Target, a phage gp6-like head-tail connector protein from Bacillota: MTDLVKVKKDFITLSSLSEEEAGKYESLIYMETEYINSLLKNDGDENKNTVVFLCAARAYYQYVLTNQSEGITSFKAGDVSYSIDTSSNLENAKAICNFAFEQCTSLIKDKGFAFEAV

Starting binder, a 120-residue nanobody (VHH): QVQLQESGGGLVQPGGSLRLSCAASGSSIIFDVVGWYRQDPGKGRELVALILKDGTPYYAGSVKGRFTISRDNAKNTVYLEMSSLKPEDTAVYYCNAYGNSSSTGQQSFWGQGTQVTVSS

Folding the sequences together gives this model.
């Protein structure tokens, strides 16, 4: 059985939320964890650090997607803005998910085309 | 062939500092995500820090405020500045680089690891 405390810890790392605020996303963490567990080749792998991180990365992506506000891009300060819109945050979350999945490919059943590279 | 070379490990006293480097060779690709992991003997690898292509960093709670990850894309190198080191930071530190390119697709690579030992 997956240790959801470990998944939540990694989710906090990615989101920078307090423990209290991250608690509001326990259902999201559970749902993504159950999805990943359904894809694992072998029982017992659900608590490997790489699998735990993948669950957290996916929950974080959904958190960003759900909490993404329409970004306001500043047009000041030359050709670089210090106000980064939410599309940059989503691209970053997506890259983290792909990074996390790549570390788990040997553990995942070969039926999940959702993780295929280009 | 892409190769990652970690360096900068060593023996240091508690409270000391070290700077780890992860240099990539064999490719001009700027990796999308580079992460530092550490591993105690007999345990799994633990995430320490990540840095994204745009320089955005992420840190594990156990190192936040003490470690700084950075990257120099011109040198294709990622750094981990470690300060206020504690005995529990003793581990082999590995870098992992993930990239996606039109020519090679999605790939990730591990370095060979560098030992960090914090002891009096």
């Amino acid at each position: 059985m997956t240790d959801l405390v470990k998944v939540k810890k990694d989710f906090i790392t990615l989101s920078s939320l307090s423990e209290e605020e991250a608690g509001k996303y326990e259902s999201l963490i559970y749902m993504e964890t159950e999805y990943i567990n359904s894809l694992l080749k072998n029982d017992g792998d659900e608590n490997k650090n790489t699998v735990v991180f993948l669950c957290a990365a996916r929950a974080y992506y959904q958190y960003v997607l759900t909490n993404q506000s329409e970004g306001i891009t500043s047009f000041k300060a030359g050709d670089v803005s210090y106000s980064i819109d939410t599309s940059s945050n989503l691209e970053n979350a997506k890259a983290i998910c792909n990074f996390a999945f790549e570390q788990c490919t040997s553990l995942i059943k070969d039926k999940g085309f959702a993780f295929e590279a280009v | 062939q892409v190769q990652l070379q970690e360096s900068g490990g060593g023996l240091v006293q508690p409270g000391g500092s070290l700077r780890l480097s992860c240099a990539a060779s064999g490719s001009s690709i700027i990796f999308d995500v580079v992460g530092w992991y550490r591993q105690d003997p007999g345990k799994g690898r633990e995430l320490v820090a990540l840095i994204l292509k745009d320089g955005t960093p992420y840190y594990a709670g156990s190192v936040k405020g003490r470690f700084t990850i950075s990257r120099d894309n011109a040198k294709n190198t990622v750094y981990l500045e470690m300060s206020s080191l504690k005995p529990e930071d003793t581990a082999v530190y590995y870098c992992n680089a993930y990239g996606n390119s039109s020519s090679t697709g999605q790939q990730s690579f591990w370095g060979q690891g560098t030992q960090v030992t914090v002891s009096s």

The site was mostly helical, with hydrophobic target residues Leu14, Phe53, Ala95, Ile96 and Phe99 alongside polar Asn49, Asn92, Asn98, Glu102 and Gln103. Numbering runs sequentially along each chain, not by an antibody scheme. All structures here are models, and every statement about binding is a prediction drawn from them, not a measurement. Each step was built on and compared with the baseline, the best design up to then.

Step 1 put tryptophan in place of the binder's Val33 (CDR1), which packed on target Ala95 and Phe99, and arginine in place of Tyr58 (CDR2), which lay against target Leu14 and Ile96. Predicted affinity decreased sharply, and no reliable pose emerged. Bulk at 33 or charge against a hydrophobic patch could each be responsible.

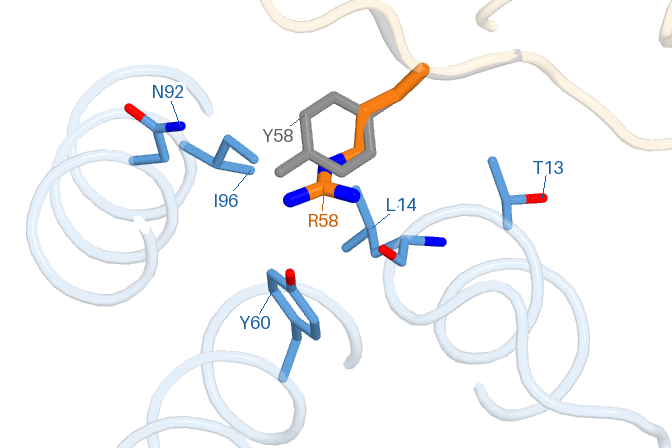
Arginine in place of Tyr58, drawn with target Leu14 and Ile96; in close-ups, old side chains are gray, new ones orange and target residues blue. Throughout, dashed lines are the polar contacts of just the one model drawn; a bond that most other predictions lack is treated as absent in the text.

Step 2 tried methionine in place of Val33, over target Ala95 and Phe99, and glutamate in place of Gln107 (CDR3), which grazed target Glu102. This underperformed badly in silico and could not be placed with confidence. Methionine may have been too long, and glutamate may have repelled Glu102.

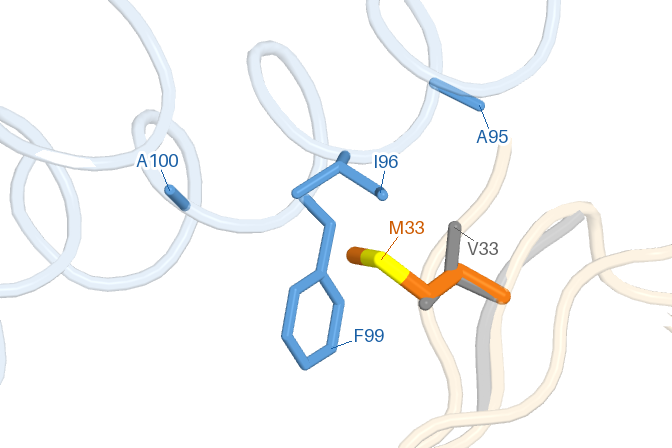
Methionine in place of Val33, drawn with target Ala95 and Phe99.

Step 3 combined lysine in place of Leu50 (CDR2), which rested on target Phe99, with isoleucine in place of Tyr58, the partner of target Leu14 and Ile96. The pair was computed to be very unfavorable, leaving the pose uncertain. Burying lysine's charge among nonpolar groups would plausibly be costly.

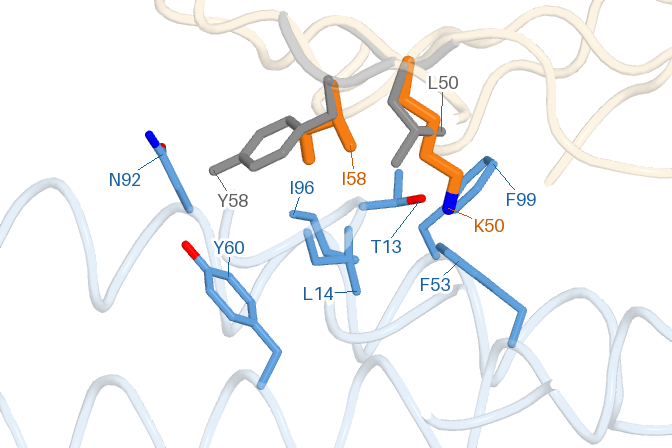
Lysine at 50 and isoleucine at 58, drawn with target Leu14, Ile96 and Phe99.

Step 4 introduced glutamate in place of Val33, threonine in place of Leu52 (CDR2), and, in CDR3, methionine in place of Gln106 and lysine in place of Ser108. Val33 had covered target Ala95 and Phe99, and Leu52 target Asn92 and Ile96. Gln106 had brushed target Asn98 and Glu102, and Ser108 had packed on Glu102. The variant was predicted to bind far more weakly, without a dependable pose. Making two hydrophobic contacts polar was a likely cause.

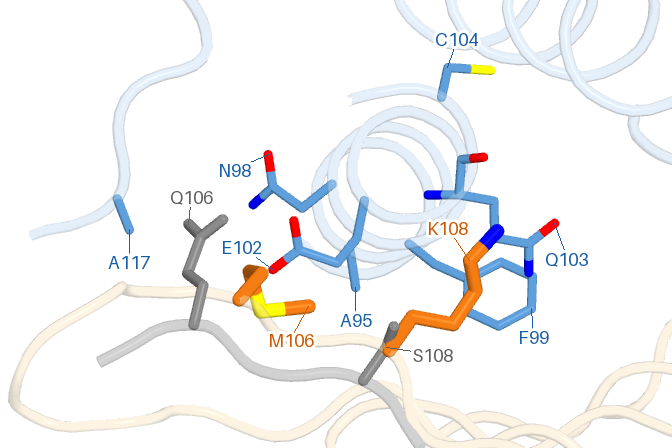
Methionine at 106 and lysine at 108, drawn with target Asn98 and Glu102.

In step 5, CDR2 received tyrosine in place of Leu52, which packed on target Asn92 and Ile96, and serine in place of Asp54, which skimmed target Ser88 and Asn92. CDR3 received tyrosine in place of Asn96, which hydrogen-bonded to target Gln103, and phenylalanine in place of Tyr98, which lay across target Asn98, Phe99 and Glu102. The set was predicted to be very harmful, and its pose was unresolved. The new rings at 52 and 96 may have crowded the interface.

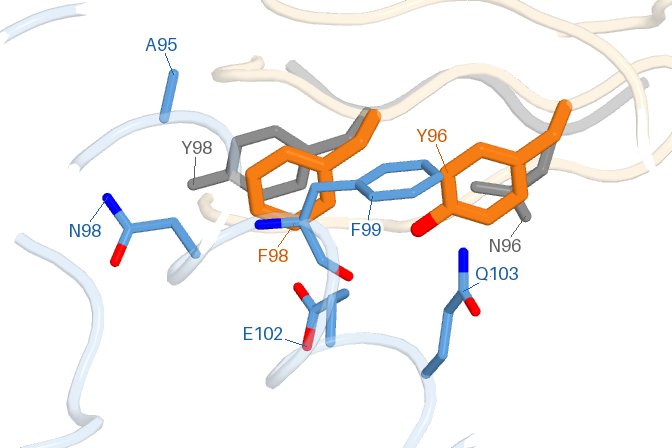
Tyrosine at 96 and phenylalanine at 98, drawn with target Phe99 and Gln103.

Step 6 used leucine in place of Val33, serine in place of Tyr98, valine in place of Asn100 and tyrosine in place of Gln107. The first two had flanked target Phe99, Asn100 had no stable partner, and Gln107 only grazed target Glu102. Predicted affinity decreased steeply, with no trustworthy pose. Serine probably could not replace the broad surface of a ring.

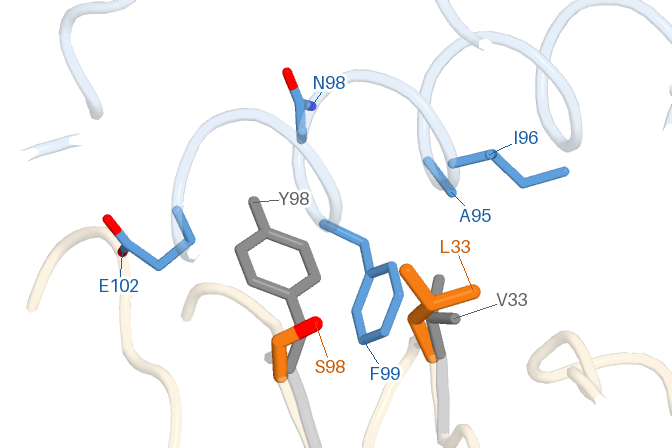
Leucine at 33 and serine at 98, drawn with target Ala95, Asn98 and Phe99.

Step 7 brought serine in place of Leu50, phenylalanine in place of Tyr59, methionine in place of Asn96 and glycine in place of Ser108. The originals had respectively packed on target Phe99, brushed Thr13, hydrogen-bonded to Gln103 and packed on Glu102. This greatly underperformed in silico and found no convincing pose, perhaps because several contacts were stripped away together.

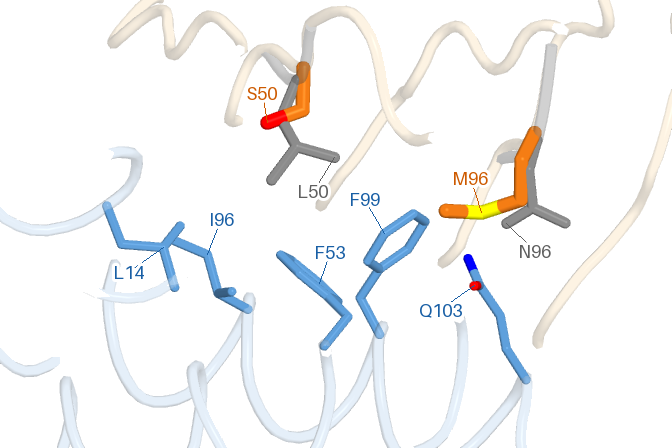
Serine at 50 and methionine at 96, drawn with target Phe99 and Gln103.

Step 8 stayed within CDR3: phenylalanine in place of Tyr98, tyrosine in place of Gly99, glycine in place of Asn100 and arginine in place of Gln107. Tyr98 had spanned target Asn98, Phe99 and Glu102, Gln107 had grazed Glu102, and the other two lacked steady contacts. Predicted affinity increased, and this became the baseline. Phe98 kept the same partners, the new residues at 99 and 100 still had none, and Arg107 only grazed target Glu102. The binder's Gln106 now packed on target Asn98, while its Asn96 lost the bond to Gln103. Charge attraction or altered loop shape may have helped, but no substitution can be singled out.

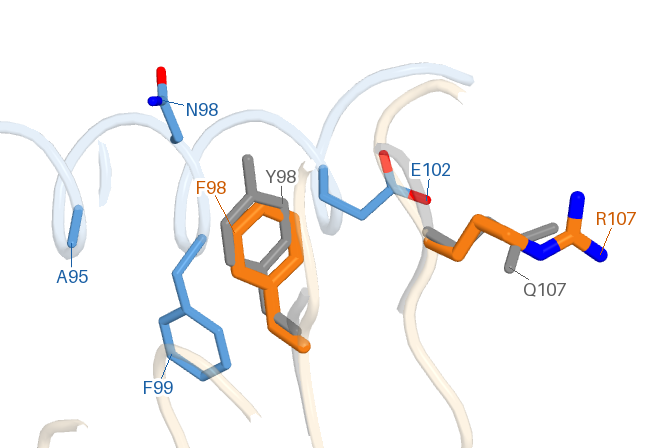
Phenylalanine at 98 and arginine at 107, drawn with target Asn98, Phe99 and Glu102.

Step 9 tested phenylalanine in place of Val33, over target Ala95 and Phe99, with methionine in place of Asn96, now only lightly touching target Phe99 and Gln103. This was computed to be strongly unfavorable and gave no reliable pose. Every larger residue tried at 33 had now fared poorly, suggesting limited room, although none was tested alone.

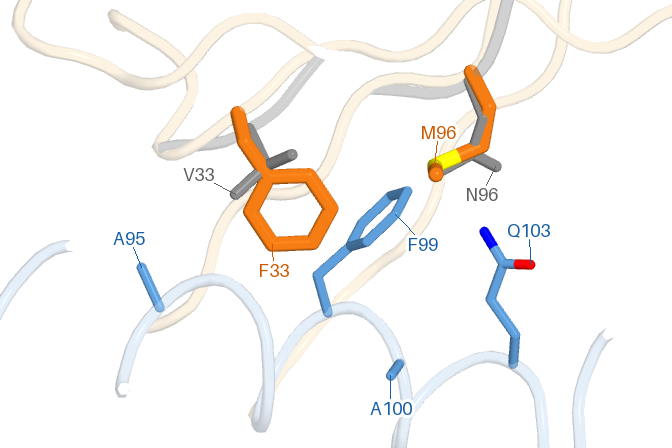
Phenylalanine at 33 and methionine at 96, drawn with target Ala95, Phe99 and Gln103.

Step 10 paired phenylalanine in place of Leu52, on target Asn92 and Ile96, with glutamate in place of Phe98, on target Asn98, Phe99 and Glu102. The design was predicted to bind much more weakly, and its placement was uncertain. Glutamate both removed a ring and would have brought negative charge near target Glu102, a plausible double penalty.

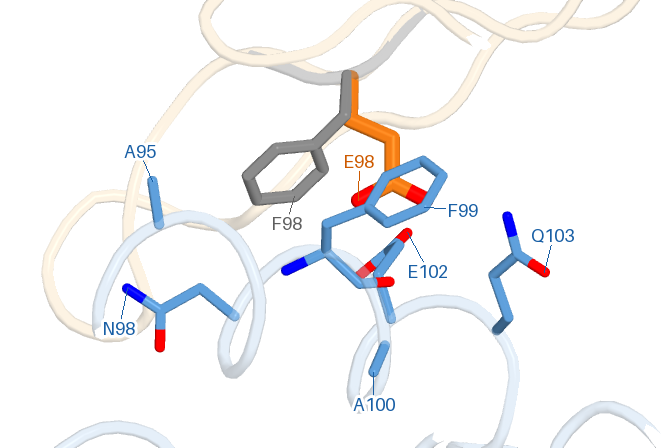
Glutamate in place of Phe98, drawn with target Phe99 and Glu102.

Step 11 put phenylalanine in place of Tyr58, tyrosine in place of Phe98, glycine in place of Thr104 and asparagine in place of Ser108. The old rings had packed on the target, 58 on Leu14 and Ile96, and 98 on Asn98, Phe99 and Glu102. Thr104 had no steady contact, and Ser108 by now just brushed target Glu102. The variant underperformed in silico. Both rings kept their partners, Asn108 packed on target Glu102, and the binder's Asn96 regained its bond to Gln103, while Gln106 lost its packing on target Asn98. These contacts did not explain the decline.

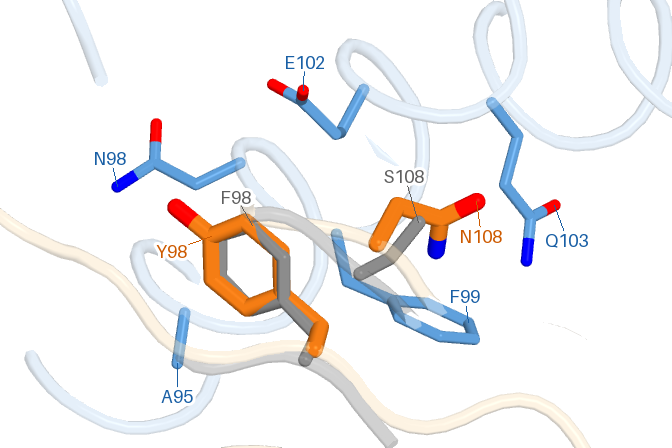
Tyrosine at 98 and asparagine at 108, drawn with target Phe99 and Glu102.

Step 12 tried glutamine in place of Leu52, against target Asn92 and Ile96, and tyrosine in place of Phe98, against target Asn98, Phe99 and Glu102. Predicted affinity decreased greatly, and the pose was unreliable. Since Tyr98 had been accommodated before, polar glutamine beside target Ile96 was the likelier problem.

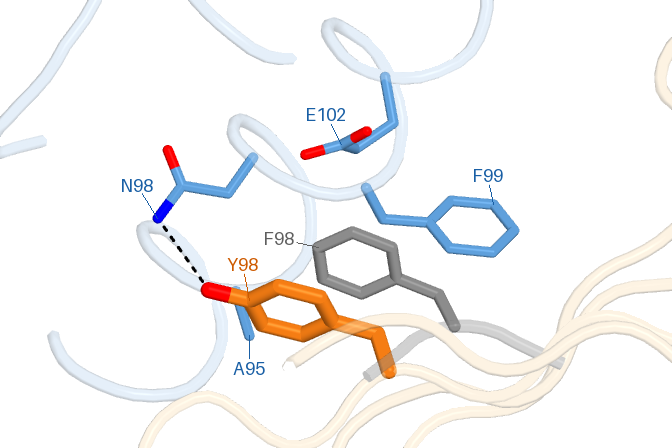
Tyrosine in place of Phe98, drawn with target Asn98, Phe99 and Glu102.

Step 13 placed serine in place of Lys53 (CDR2), which had no lasting contact, and lysine in place of Arg107, which grazed target Glu102. This was predicted to be harmful. The binder adopted a different pose, with Ser53 brushing target Thr13 and Lys107 lacking a steady partner. Keeping a positive charge at 107 was apparently not enough, though the shift blurred the cause.

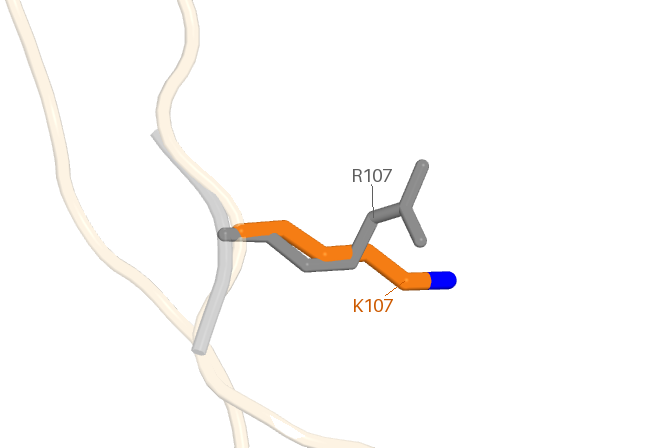
Lysine in place of Arg107, with no target residue close enough to draw.

Step 14 used phenylalanine in place of Leu50, on target Phe99, and alanine in place of Tyr58, on target Leu14 and Ile96. The combination was computed to be highly unfavorable. Phe50 reached target Leu14, Phe53, Ile96 and Phe99, but Ala58 made no steady contact, and the binder's Tyr37 lost its hydrogen bond to target Gln103. Wider packing at 50 seemingly could not repay those losses.

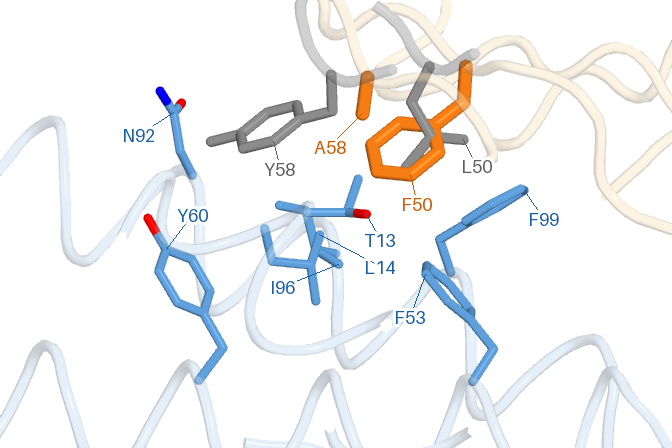
Phenylalanine at 50 and alanine at 58, drawn with target Leu14, Phe53, Ile96 and Phe99.

Step 15 combined phenylalanine in place of Ile29 (CDR1), which had no stable contact, with tyrosine in place of Phe98, on target Asn98, Phe99 and Glu102. It outperformed the baseline in silico and replaced it. Phe29 had no steady partner either, and Tyr98 kept the existing packing. The binder's Asn96 again bonded to target Gln103, Arg107 and Ser108 packed on Glu102, and Gln106 lost its packing on target Asn98. CDR3 may have seated better, but tyrosine had also appeared in poorer variants, so it cannot take the credit alone.

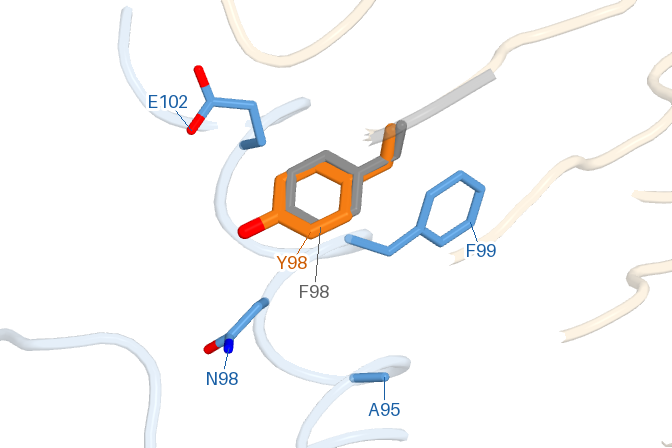
Tyrosine in place of Phe98, drawn with target Asn98, Phe99 and Glu102.

Step 16 put isoleucine in place of Leu52, on target Asn92 and Ile96, and histidine in place of Tyr58, on target Leu14 and Ile96. The result was predicted to bind more tightly and was kept. Both retained their packing, and His58 added a hydrogen bond to the backbone of target Leu14. The binder's Leu50 lost its packing on target Phe99, and Asn96 its bond to Gln103. A compact ring that both packs and hydrogen-bonds may suit this spot, though isoleucine could share the credit.

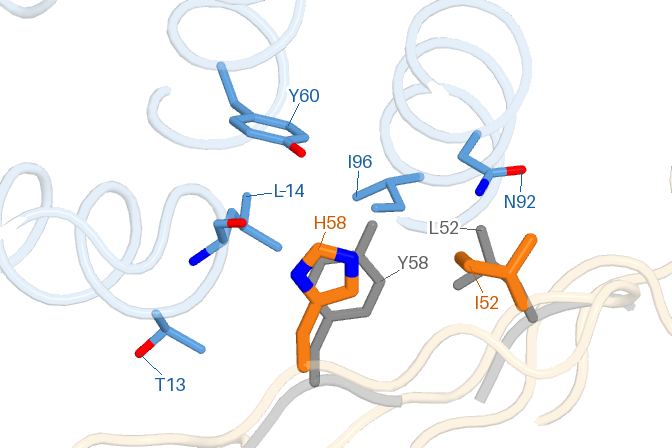
Isoleucine at 52 and histidine at 58, drawn with target Leu14, Asn92 and Ile96.

That design was the overall best, with a confidently modelled interface and a predicted affinity far above the starting one. It carried Phe29, Ile52, His58, Tyr99, Gly100 and Arg107, with position 98 back to tyrosine.

Final binder: QVQLQESGGGLVQPGGSLRLSCAASGSSFIFDVVGWYRQDPGKGRELVALIIKDGTPHYAGSVKGRFTISRDNAKNTVYLEMSSLKPEDTAVYYCNAYYGSSSTGQRSFWGQGTQVTVSS

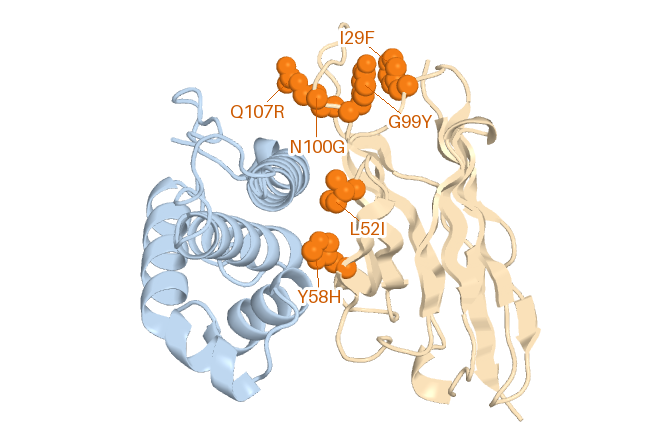
The final complex, with the target pale blue, the binder pale orange and side chains that differ from the start as orange spheres.

For this target, the predictions favor modest aliphatic side chains over the hydrophobic center: binder Val33 on target Ala95 and Phe99, and binder Leu50 and Ile52 on target Ile96. They favor rings on either side, with histidine at 58 packing and hydrogen-bonding at target Leu14, and an aromatic at 98 across target Asn98, Phe99 and Glu102.

Polar partners completed the final model. Binder Arg107 formed a salt bridge with target Glu102, on which Ser108 also packed, and binder Asp54 hydrogen-bonded to target Asn92. Binder Asn96 packed on target Phe99, and its bond to Gln103 appeared dispensable. The framework contributed too, and looks worth preserving: Tyr37 packed on target Phe99 and bonded to Gln103, Leu47 lay on target Phe53, and Gly44 and Arg45 made backbone hydrogen bonds to target Asn49.

The predictions argue against anything larger than valine at 33, polar or aromatic residues at 50 and 52, long or bulky ones at 96, losing the ring at 58 or 98, and acidic side chains near target Glu102. Because substitutions always came in groups, these are patterns across designs rather than isolated effects.